# An antibody Fv against a HigA family antidote protein

The starting design is an antibody Fv that sits across a mostly helical face of its target, a HigA family addiction module antidote protein from Desulfarculaceae.

Target: MYQKETPHPMHPGHVLLDQYLLPQQETISRLARRMKVPQGMLQRVVNGESPLCRALAHKLAQHYDQPVDYWLRLQVRYDQ

Starting design: VH: EVQLQQSGAELVRPGALVKLSCKASGFTFTSHLMHWVKQRPEQGLELIGWINPRNGKTIYDPKFQDKASITADTSSNTAYLQLSSLTSEDTAVYYCARLRRGGLDYWGQGTTLTVSS VL: DIKMTQSPSSMSASLGESVTITCKASRDIVLPISWYQQKPWKSPKTLIYYNKYLADGVPSRFSGSGSGQDYSLTISSLESDDTATYYCLQVGYGPSTFGSGTKLELK

In silico complex, binder last:
Amino acid sequence: MYQKETPHPMHPGHVLLDQYLLPQQETISRLARRMKVPQGMLQRVVNGESPLCRALAHKLAQHYDQPVDYWLRLQVRYDQ
Amino acid sequence: EVQLQQSGAELVRPGALVKLSCKASGFTFTSHLMHWVKQRPEQGLELIGWINPRNGKTIYDPKFQDKASITADTSSNTAYLQLSSLTSEDTAVYYCARLRRGGLDYWGQGTTLTVSS
Amino acid sequence: DIKMTQSPSSMSASLGESVTITCKASRDIVLPISWYQQKPWKSPKTLIYYNKYLADGVPSRFSGSGSGQDYSLTISSLESDDTATYYCLQVGYGPSTFGSGTKLELK
Repeated sequence: MYQKETPHPMHPGHVLLDQYLLPQQETISRLARRMKVPQGMLQRVVNGESPLCRALAHKLAQHYDQPVDYWLRLQVRYDQ
Repeated sequence: EVQLQQSGAELVRPGALVKLSCKASGFTFTSHLMHWVKQRPEQGLELIGWINPRNGKTIYDPKFQDKASITADTSSNTAYLQLSSLTSEDTAVYYCARLRRGGLDYWGQGTTLTVSS
Repeated sequence: DIKMTQSPSSMSASLGESVTITCKASRDIVLPISWYQQKPWKSPKTLIYYNKYLADGVPSRFSGSGSGQDYSLTISSLESDDTATYYCLQVGYGPSTFGSGTKLELK
């Protein structure tokens, strides 16, 4: 059984993969170490299996020099 | 709708240089890595490399490091694959494909290149 | 660099059967893989992204699984339209790398 929906916003983890990790050739392991977050948690977010929580959003925004709510807004759009 | 329209078939002589094009429409060109893929007759898919159109950064498979040059023109939303010093081993279909969600979700129709002696 | 070893290289199966195609990475893949279907003289089409999620318009008889180094694509209730070559792709380190392909033919 499958379900087709109209196009919707990407999971924030897929945005992280497509626009940051792959273009910069940065591994999840290295990013997790630099941000001091559990690698397994970051992996599940990148896979789209877990939501991007507030704590991770703040660390990502700091790491990439972004507005503090950048990643949170992506998660809100995805959840709608 | 997303479209990747590739340039037409090419028949070239050994030693020549060719530049293939892939025009994108229906999405934000600078938001997606653009890949080039080679497929020789009776063979599988080989990645040549990719470009980040936002800043021009490229990555190549080592087999293609001295063969291929990938560029992008953001004013025309077009990616290019230049192949040099052509030999019969370069006879293949060449695809462009965009990366989204960690995979190549949209492919061009392919460009057939024939290198004849 | 990561090598993707895909097996079998070819197979034949009957309508209505289930088949499984495997890809093994030369080391643990940090990012999930994707699967593609290619019919003769056509561009490849995305079937599965992120190891197990169906691409738009792909019927649920296709499924993907695996983690680490071992990944598989299962096609249940085979239809004649499934005659094609199937590829896996890893994305992550350096250039992406394809598996060698599996040609599936219906008897």

Numbering is sequential along each chain. All structures and outcomes here are computed from models of the interface, not measured.

Heavy CDR-H3 hydrogen-bonds to target Asp18 through the backbone of Arg101 and Gly102, while heavy Arg100 lies against target Met10. Heavy Leu33, Trp50 and Leu99 and light Val91 gather around a nonpolar patch formed by target Leu22 and Pro23. Light Tyr50 covers target His14, Leu17 and Asn47, and the backbones of light Val30 and Gly94 bond to target Gln43 and Gln25, respectively. Each mutant is made from and compared with the baseline, the best design so far.

## Heavy S31N + light V30R

This pair is predicted to bind far more tightly and becomes the baseline. In CDR-H1, heavy Ser31 only grazes target Gln19, whereas the larger Asn31 rests against it. In CDR-L1, light Arg30 lies against target Gln43, replacing the backbone hydrogen bond of Val30, and light Leu31 leaves target Leu17. Longer polar side chains plausibly suit these glutamines, but neither change can be credited alone.

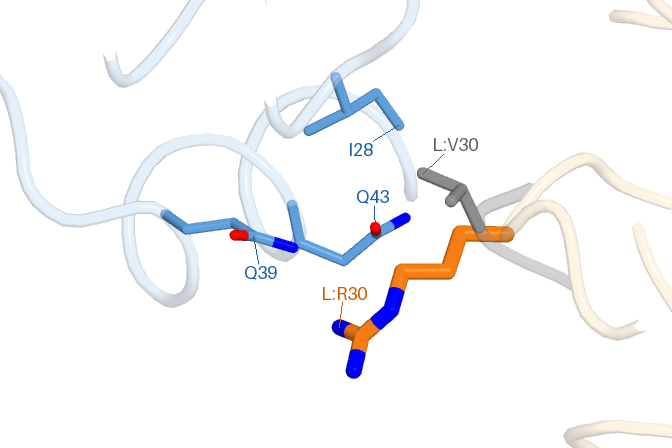
Light V30R near target Ile28, Gln39 and Gln43, with the old side chain gray, the new one orange and target residues blue. Dashes in these pictures mark polar contacts in a single prediction; a bond that most other predictions lack is treated as absent in the text.

## Light R30L + P32L

Placing leucine at both CDR-L1 positions is expected to reduce affinity, so the baseline stays. Light Leu30 keeps little of arginine's contact with target Gln43, while light Leu32 meets target Leu17 as proline does. Heavy Leu99 loses target Asp18 and light Tyr50 loses its bond to the target Val46 backbone, though new hydrogen bonds form elsewhere. A nonpolar side chain may be a poor partner for Gln43, but this mutant does not separate the changes.

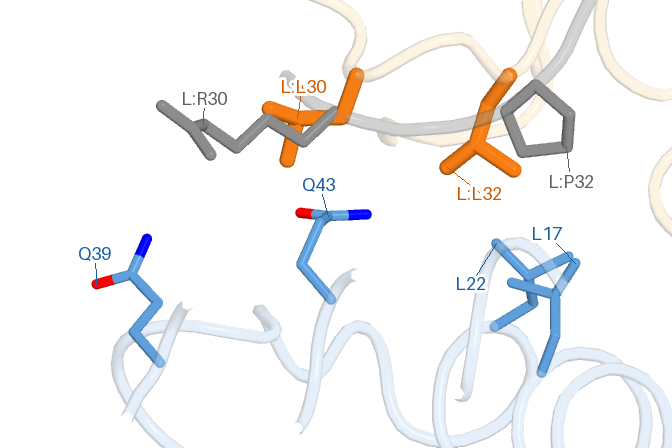
Light R30L + P32L with target Leu17, Leu22, Gln39 and Gln43.

## Heavy R100S + light G94S

The double serine mutant ranks far lower and is dropped. In this baseline, heavy Arg100 forms a salt bridge with target Glu5 and leans on Met10; short, neutral serine loses the bridge and scarcely reaches the methionine. In CDR-L3, light Ser94 loses glycine's backbone bond to target Gln25, and light Tyr93 lets go of target Gln25 and Glu26. Either loop could contribute to the drop.

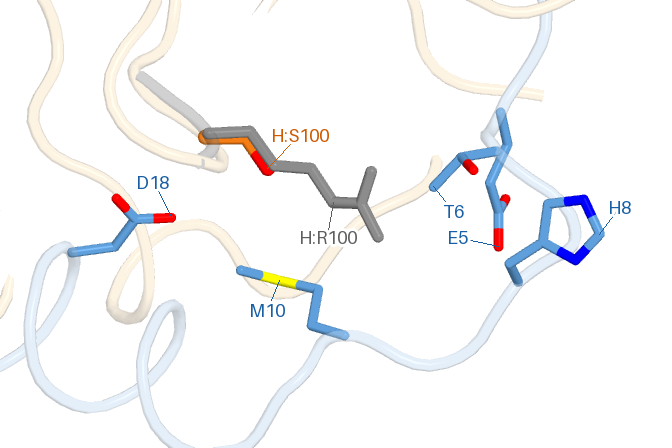
Heavy R100S with target Glu5, Thr6, His8, Met10 and Asp18.

## Light G94S

On its own, light G94S is predicted to bind more weakly and is not kept. The backbone bond to target Gln25 disappears again, along with the same light Tyr93 contacts. Glycine allows close approaches and backbone angles that other residues resist, which may be how this loop reaches the target. The penalty is smaller than the pair's, suggesting that removing heavy Arg100 adds a cost in that setting.

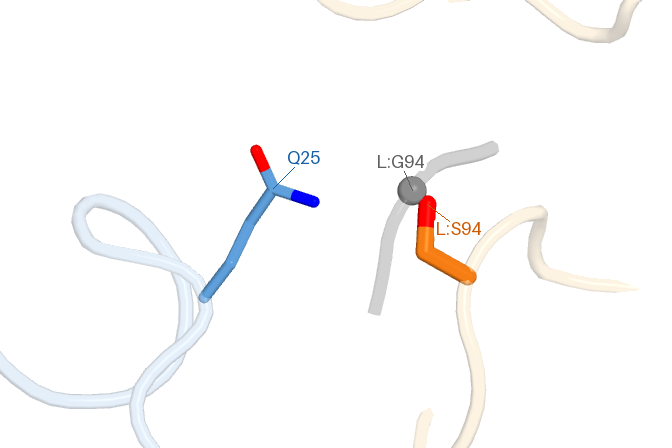
Light G94S beside target Gln25.

## Heavy G103H

Heavy G103H is expected to reduce affinity sharply, and glycine stays. Neither residue makes a lasting target contact at this CDR-H3 position. Even so, heavy Asn31 and Leu99 lose target Gln19 and Asp18, respectively, and light Tyr50 loses its bond to the target Val46 backbone. The effect appears indirect: a bulky ring may reshape the loop or disturb its fit against the light chain.

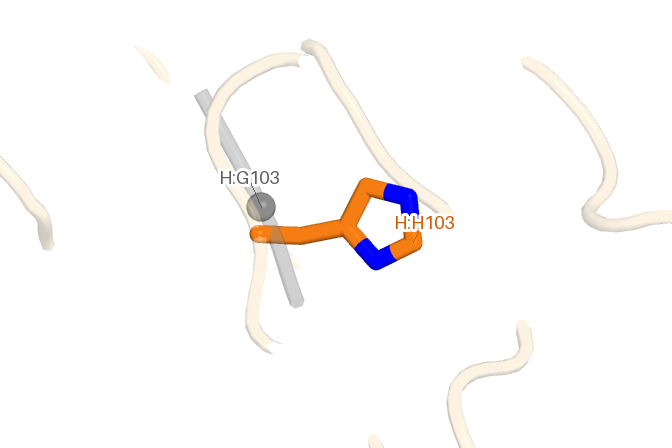
Heavy G103H, with no target residue near enough to draw.

## Light G92Y

With light G92Y, the design ranks about level with the baseline, which stands. Glycine in this CDR-L3 position hardly reaches the target, whereas tyrosine contacts target Leu17 and Leu22 and hydrogen-bonds to Asp18. However, the Fv shifts. Other contacts form, but heavy Asn31, Leu33 and Leu99 lose target Gln19, Pro23 and Asp18, respectively. The gains and losses seem to cancel.

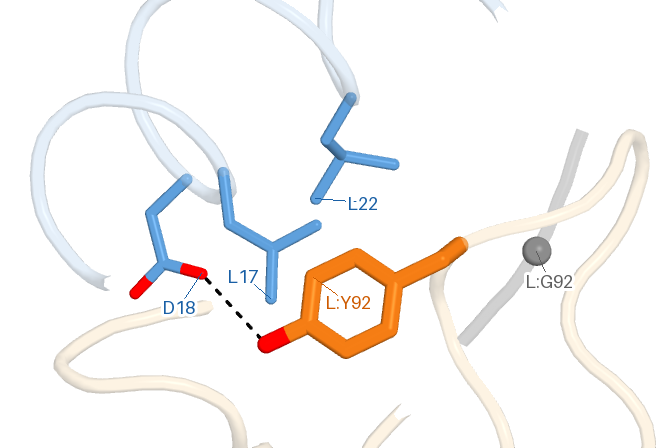
Light G92Y with target Leu17, Asp18 and Leu22.

## Heavy G26I

Heavy G26I leaves predicted affinity essentially unchanged and is not carried forward. This CDR-H1 glycine only brushes target Glu5, and isoleucine finds no stable partner, so the site probably lies too far out to use added bulk. Light Tyr93 loses its bond to the target Glu26 backbone at no evident cost.

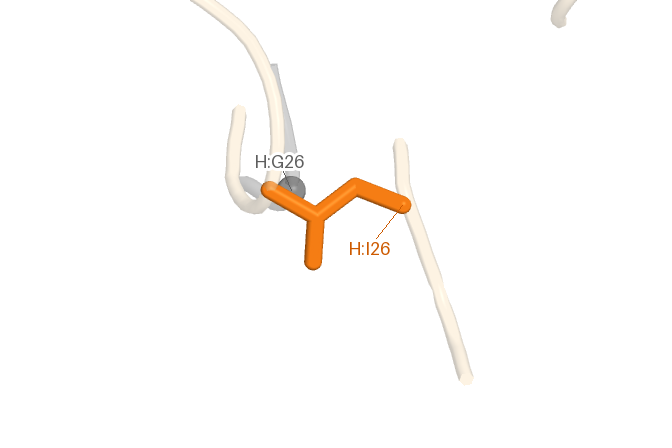
Heavy G26I, with no target residue within drawing range.

## Heavy R101P

The heavy R101P mutant is predicted to bind far more weakly and is discarded. Arg101 lies against target Met10 and His14 and bonds to Asp18 through its backbone. Proline touches Met10 and Asp18 but has no backbone NH to donate to a carboxylate. That missing bond is a likely cause, perhaps compounded by loop distortion, since heavy Asn31, Leu99 and Arg100 also lose contacts.

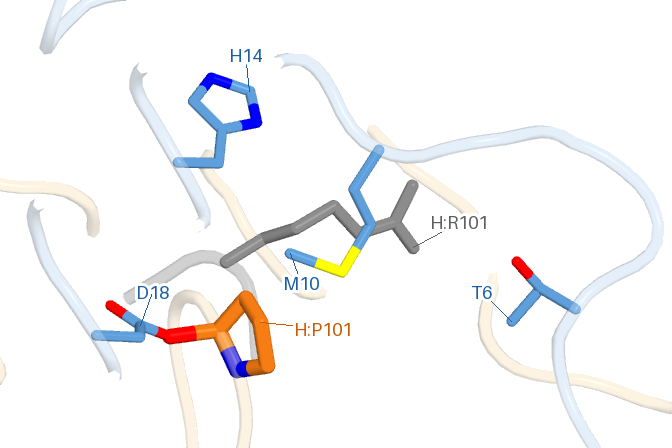
Heavy R101P with target Thr6, Met10, His14 and Asp18.

## Heavy N52F

Heavy N52F is expected to enhance affinity and joins the baseline. In CDR-H2, Asn52 only skims target Pro23, while phenylalanine settles against both Pro23 and Gln19. Heavy Arg54 also gains a hydrogen bond to target Gln19. Aromatic faces pair well with proline rings, and these gains apparently outweigh the contacts lost by heavy Leu33 with target Leu22 and by light Tyr93 with target Gln25 and Glu26.

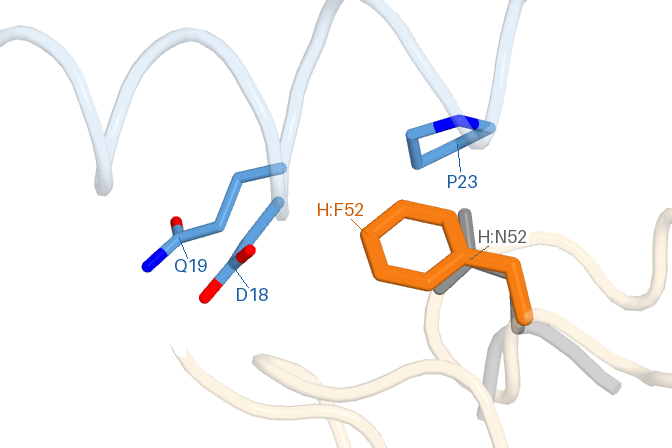
Heavy N52F with target Asp18, Gln19 and Pro23.

## Light R30E + G92T

Together, these changes rank about the same as the new baseline, and neither is kept. Light Glu30 retains the backbone bond that Arg30 now makes to target Gln43 and adds hydrogen bonds to target Ser29 and the Ile28 backbone. Light Thr92 makes no lasting contact, where glycine brushes target Leu22 and Gln25. Light Pro32 leaves target Leu17 and light Tyr50 loses a bond to target Asn47, possibly offsetting the gains.

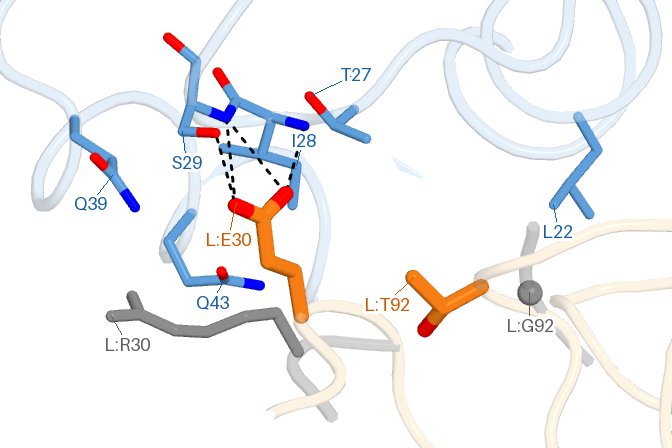
Light R30E + G92T with target Leu22, Thr27, Ile28, Ser29, Gln39 and Gln43.

## Heavy R100S + light Y53K

Predicted affinity holds steady with this pair, so the baseline remains. Heavy Ser100 gives up most of arginine's contact with target Met10. In CDR-L2, light Lys53 bonds to the backbone of target Asn47, a residue that Tyr53 merely grazes, but light Tyr50 loses its bond to the Asn47 side chain. This looks like an exchange of polar partners with little net benefit.

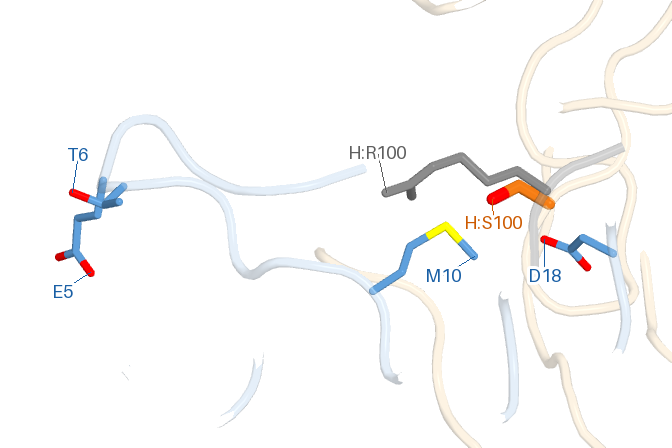
Heavy R100S from the paired mutant, with target Glu5, Thr6, Met10 and Asp18.

## Heavy R100S

Alone, heavy R100S also ranks level and is not adopted. Contact with target Met10 fades and nothing else changes, so that contact seems dispensable. Arg100 has no salt bridge to target Glu5 in this baseline, which may explain why serine is tolerated here yet appears costly alongside light G94S in the earlier one.

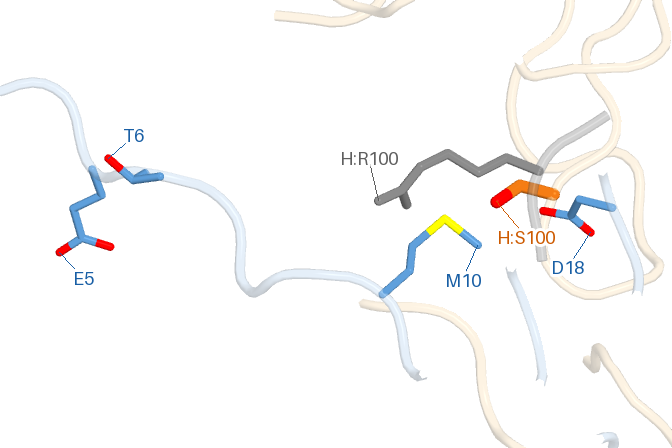
Heavy R100S with target Glu5, Thr6, Met10 and Asp18.

## Heavy L33F

Heavy L33F ranks far lower, and leucine stays in CDR-H1. Leu33 touches target Pro23, and phenylalanine reaches Leu22 as well, but its neighbors lose ground. Heavy Trp50 trades target Pro23 for Leu22, heavy Arg54 loses its bond to target Gln19, and heavy Leu99 leaves target Asp18. The ring probably crowds a patch that is already well filled.

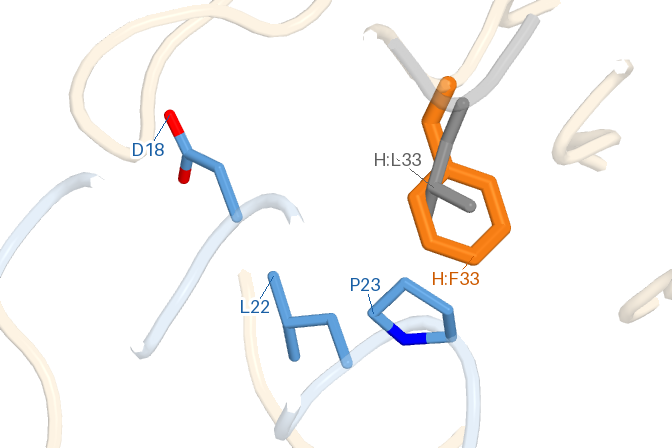
Heavy L33F with target Asp18, Leu22 and Pro23.

## Light Y53K

No real change in affinity is expected from light Y53K alone, and it is left out. Here lysine, like tyrosine, only skirts target Asn47, and light Tyr50 again loses its bond to that side chain. The lysine hydrogen bond seen in the paired mutant does not recur, suggesting that it is marginal.

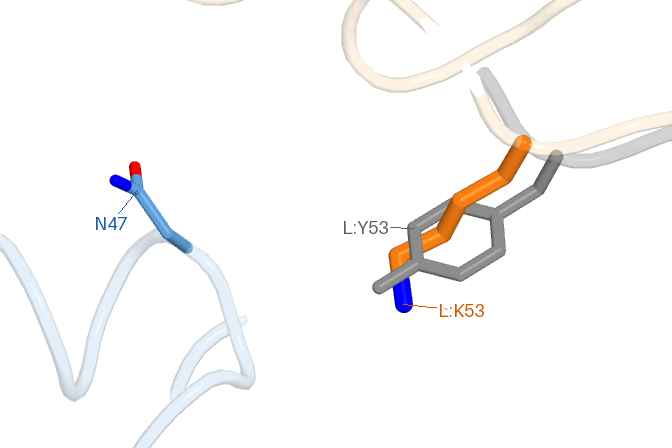
Light Y53K beside target Asn47.

## Light P32L

Light P32L is predicted to bind about as tightly as the baseline and is not kept. Both nonpolar residues rest against target Leu17. The bonds from light Arg30 to target Gln43 and from light Tyr50 to target Val46 vanish without a clear penalty. This points toward Leu30 as the liability in light R30L + P32L, although the baselines differ.

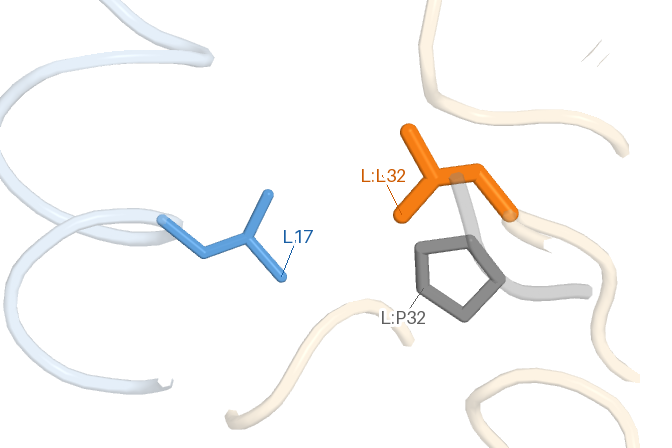
Light P32L beside target Leu17.

## Heavy S31N + N52F + light V30R

The best design carries these three changes and ranks far higher than the start, with a confidently predicted interface.

Final design: VH: EVQLQQSGAELVRPGALVKLSCKASGFTFTNHLMHWVKQRPEQGLELIGWIFPRNGKTIYDPKFQDKASITADTSSNTAYLQLSSLTSEDTAVYYCARLRRGGLDYWGQGTTLTVSS VL: DIKMTQSPSSMSASLGESVTITCKASRDIRLPISWYQQKPWKSPKTLIYYNKYLADGVPSRFSGSGSGQDYSLTISSLESDDTATYYCLQVGYGPSTFGSGTKLELK

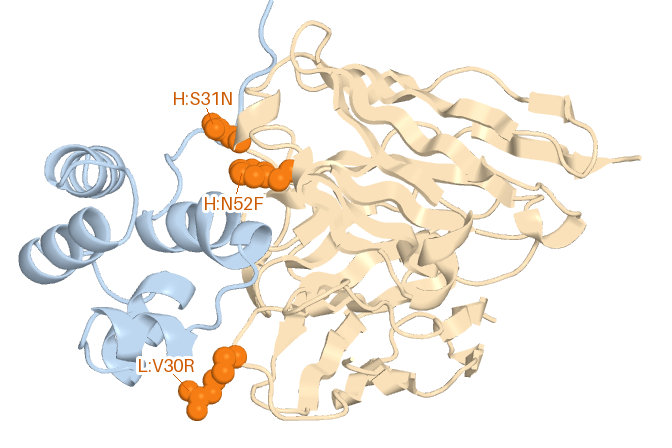
The whole final complex, with the target pale blue, the binder pale orange and side chains that differ from the start as orange spheres.

## What this target wants from a binder

The predictions favor a binder that covers target Gln19, Leu22 and Pro23 without crowding them. That means an aromatic ring at heavy 52, leucine rather than phenylalanine at heavy 33, and room for heavy Trp50, Arg54 and Leu99. Heavy Asn31 and light Arg30 are favored as a pair, facing target Gln19 and Gln43. Light 30 may need polarity more than positive charge, though it is only varied alongside other changes. Light Tyr50 covers target His14, Leu17, Val46 and Asn47, but no replacement tests its importance.

The models also favor preserving the backbone bonds from heavy Arg101 and Gly102 to target Asp18 and from light Gly94 to target Gln25. They argue against proline at heavy 101, histidine at heavy 103 and serine at light 94. The changes tried at heavy 26 and 100 and light 32, 53 and 92 bring no predicted gain. Added contacts look most promising where they leave the heavy chain's hold on target Asp18, Gln19 and Pro23 intact.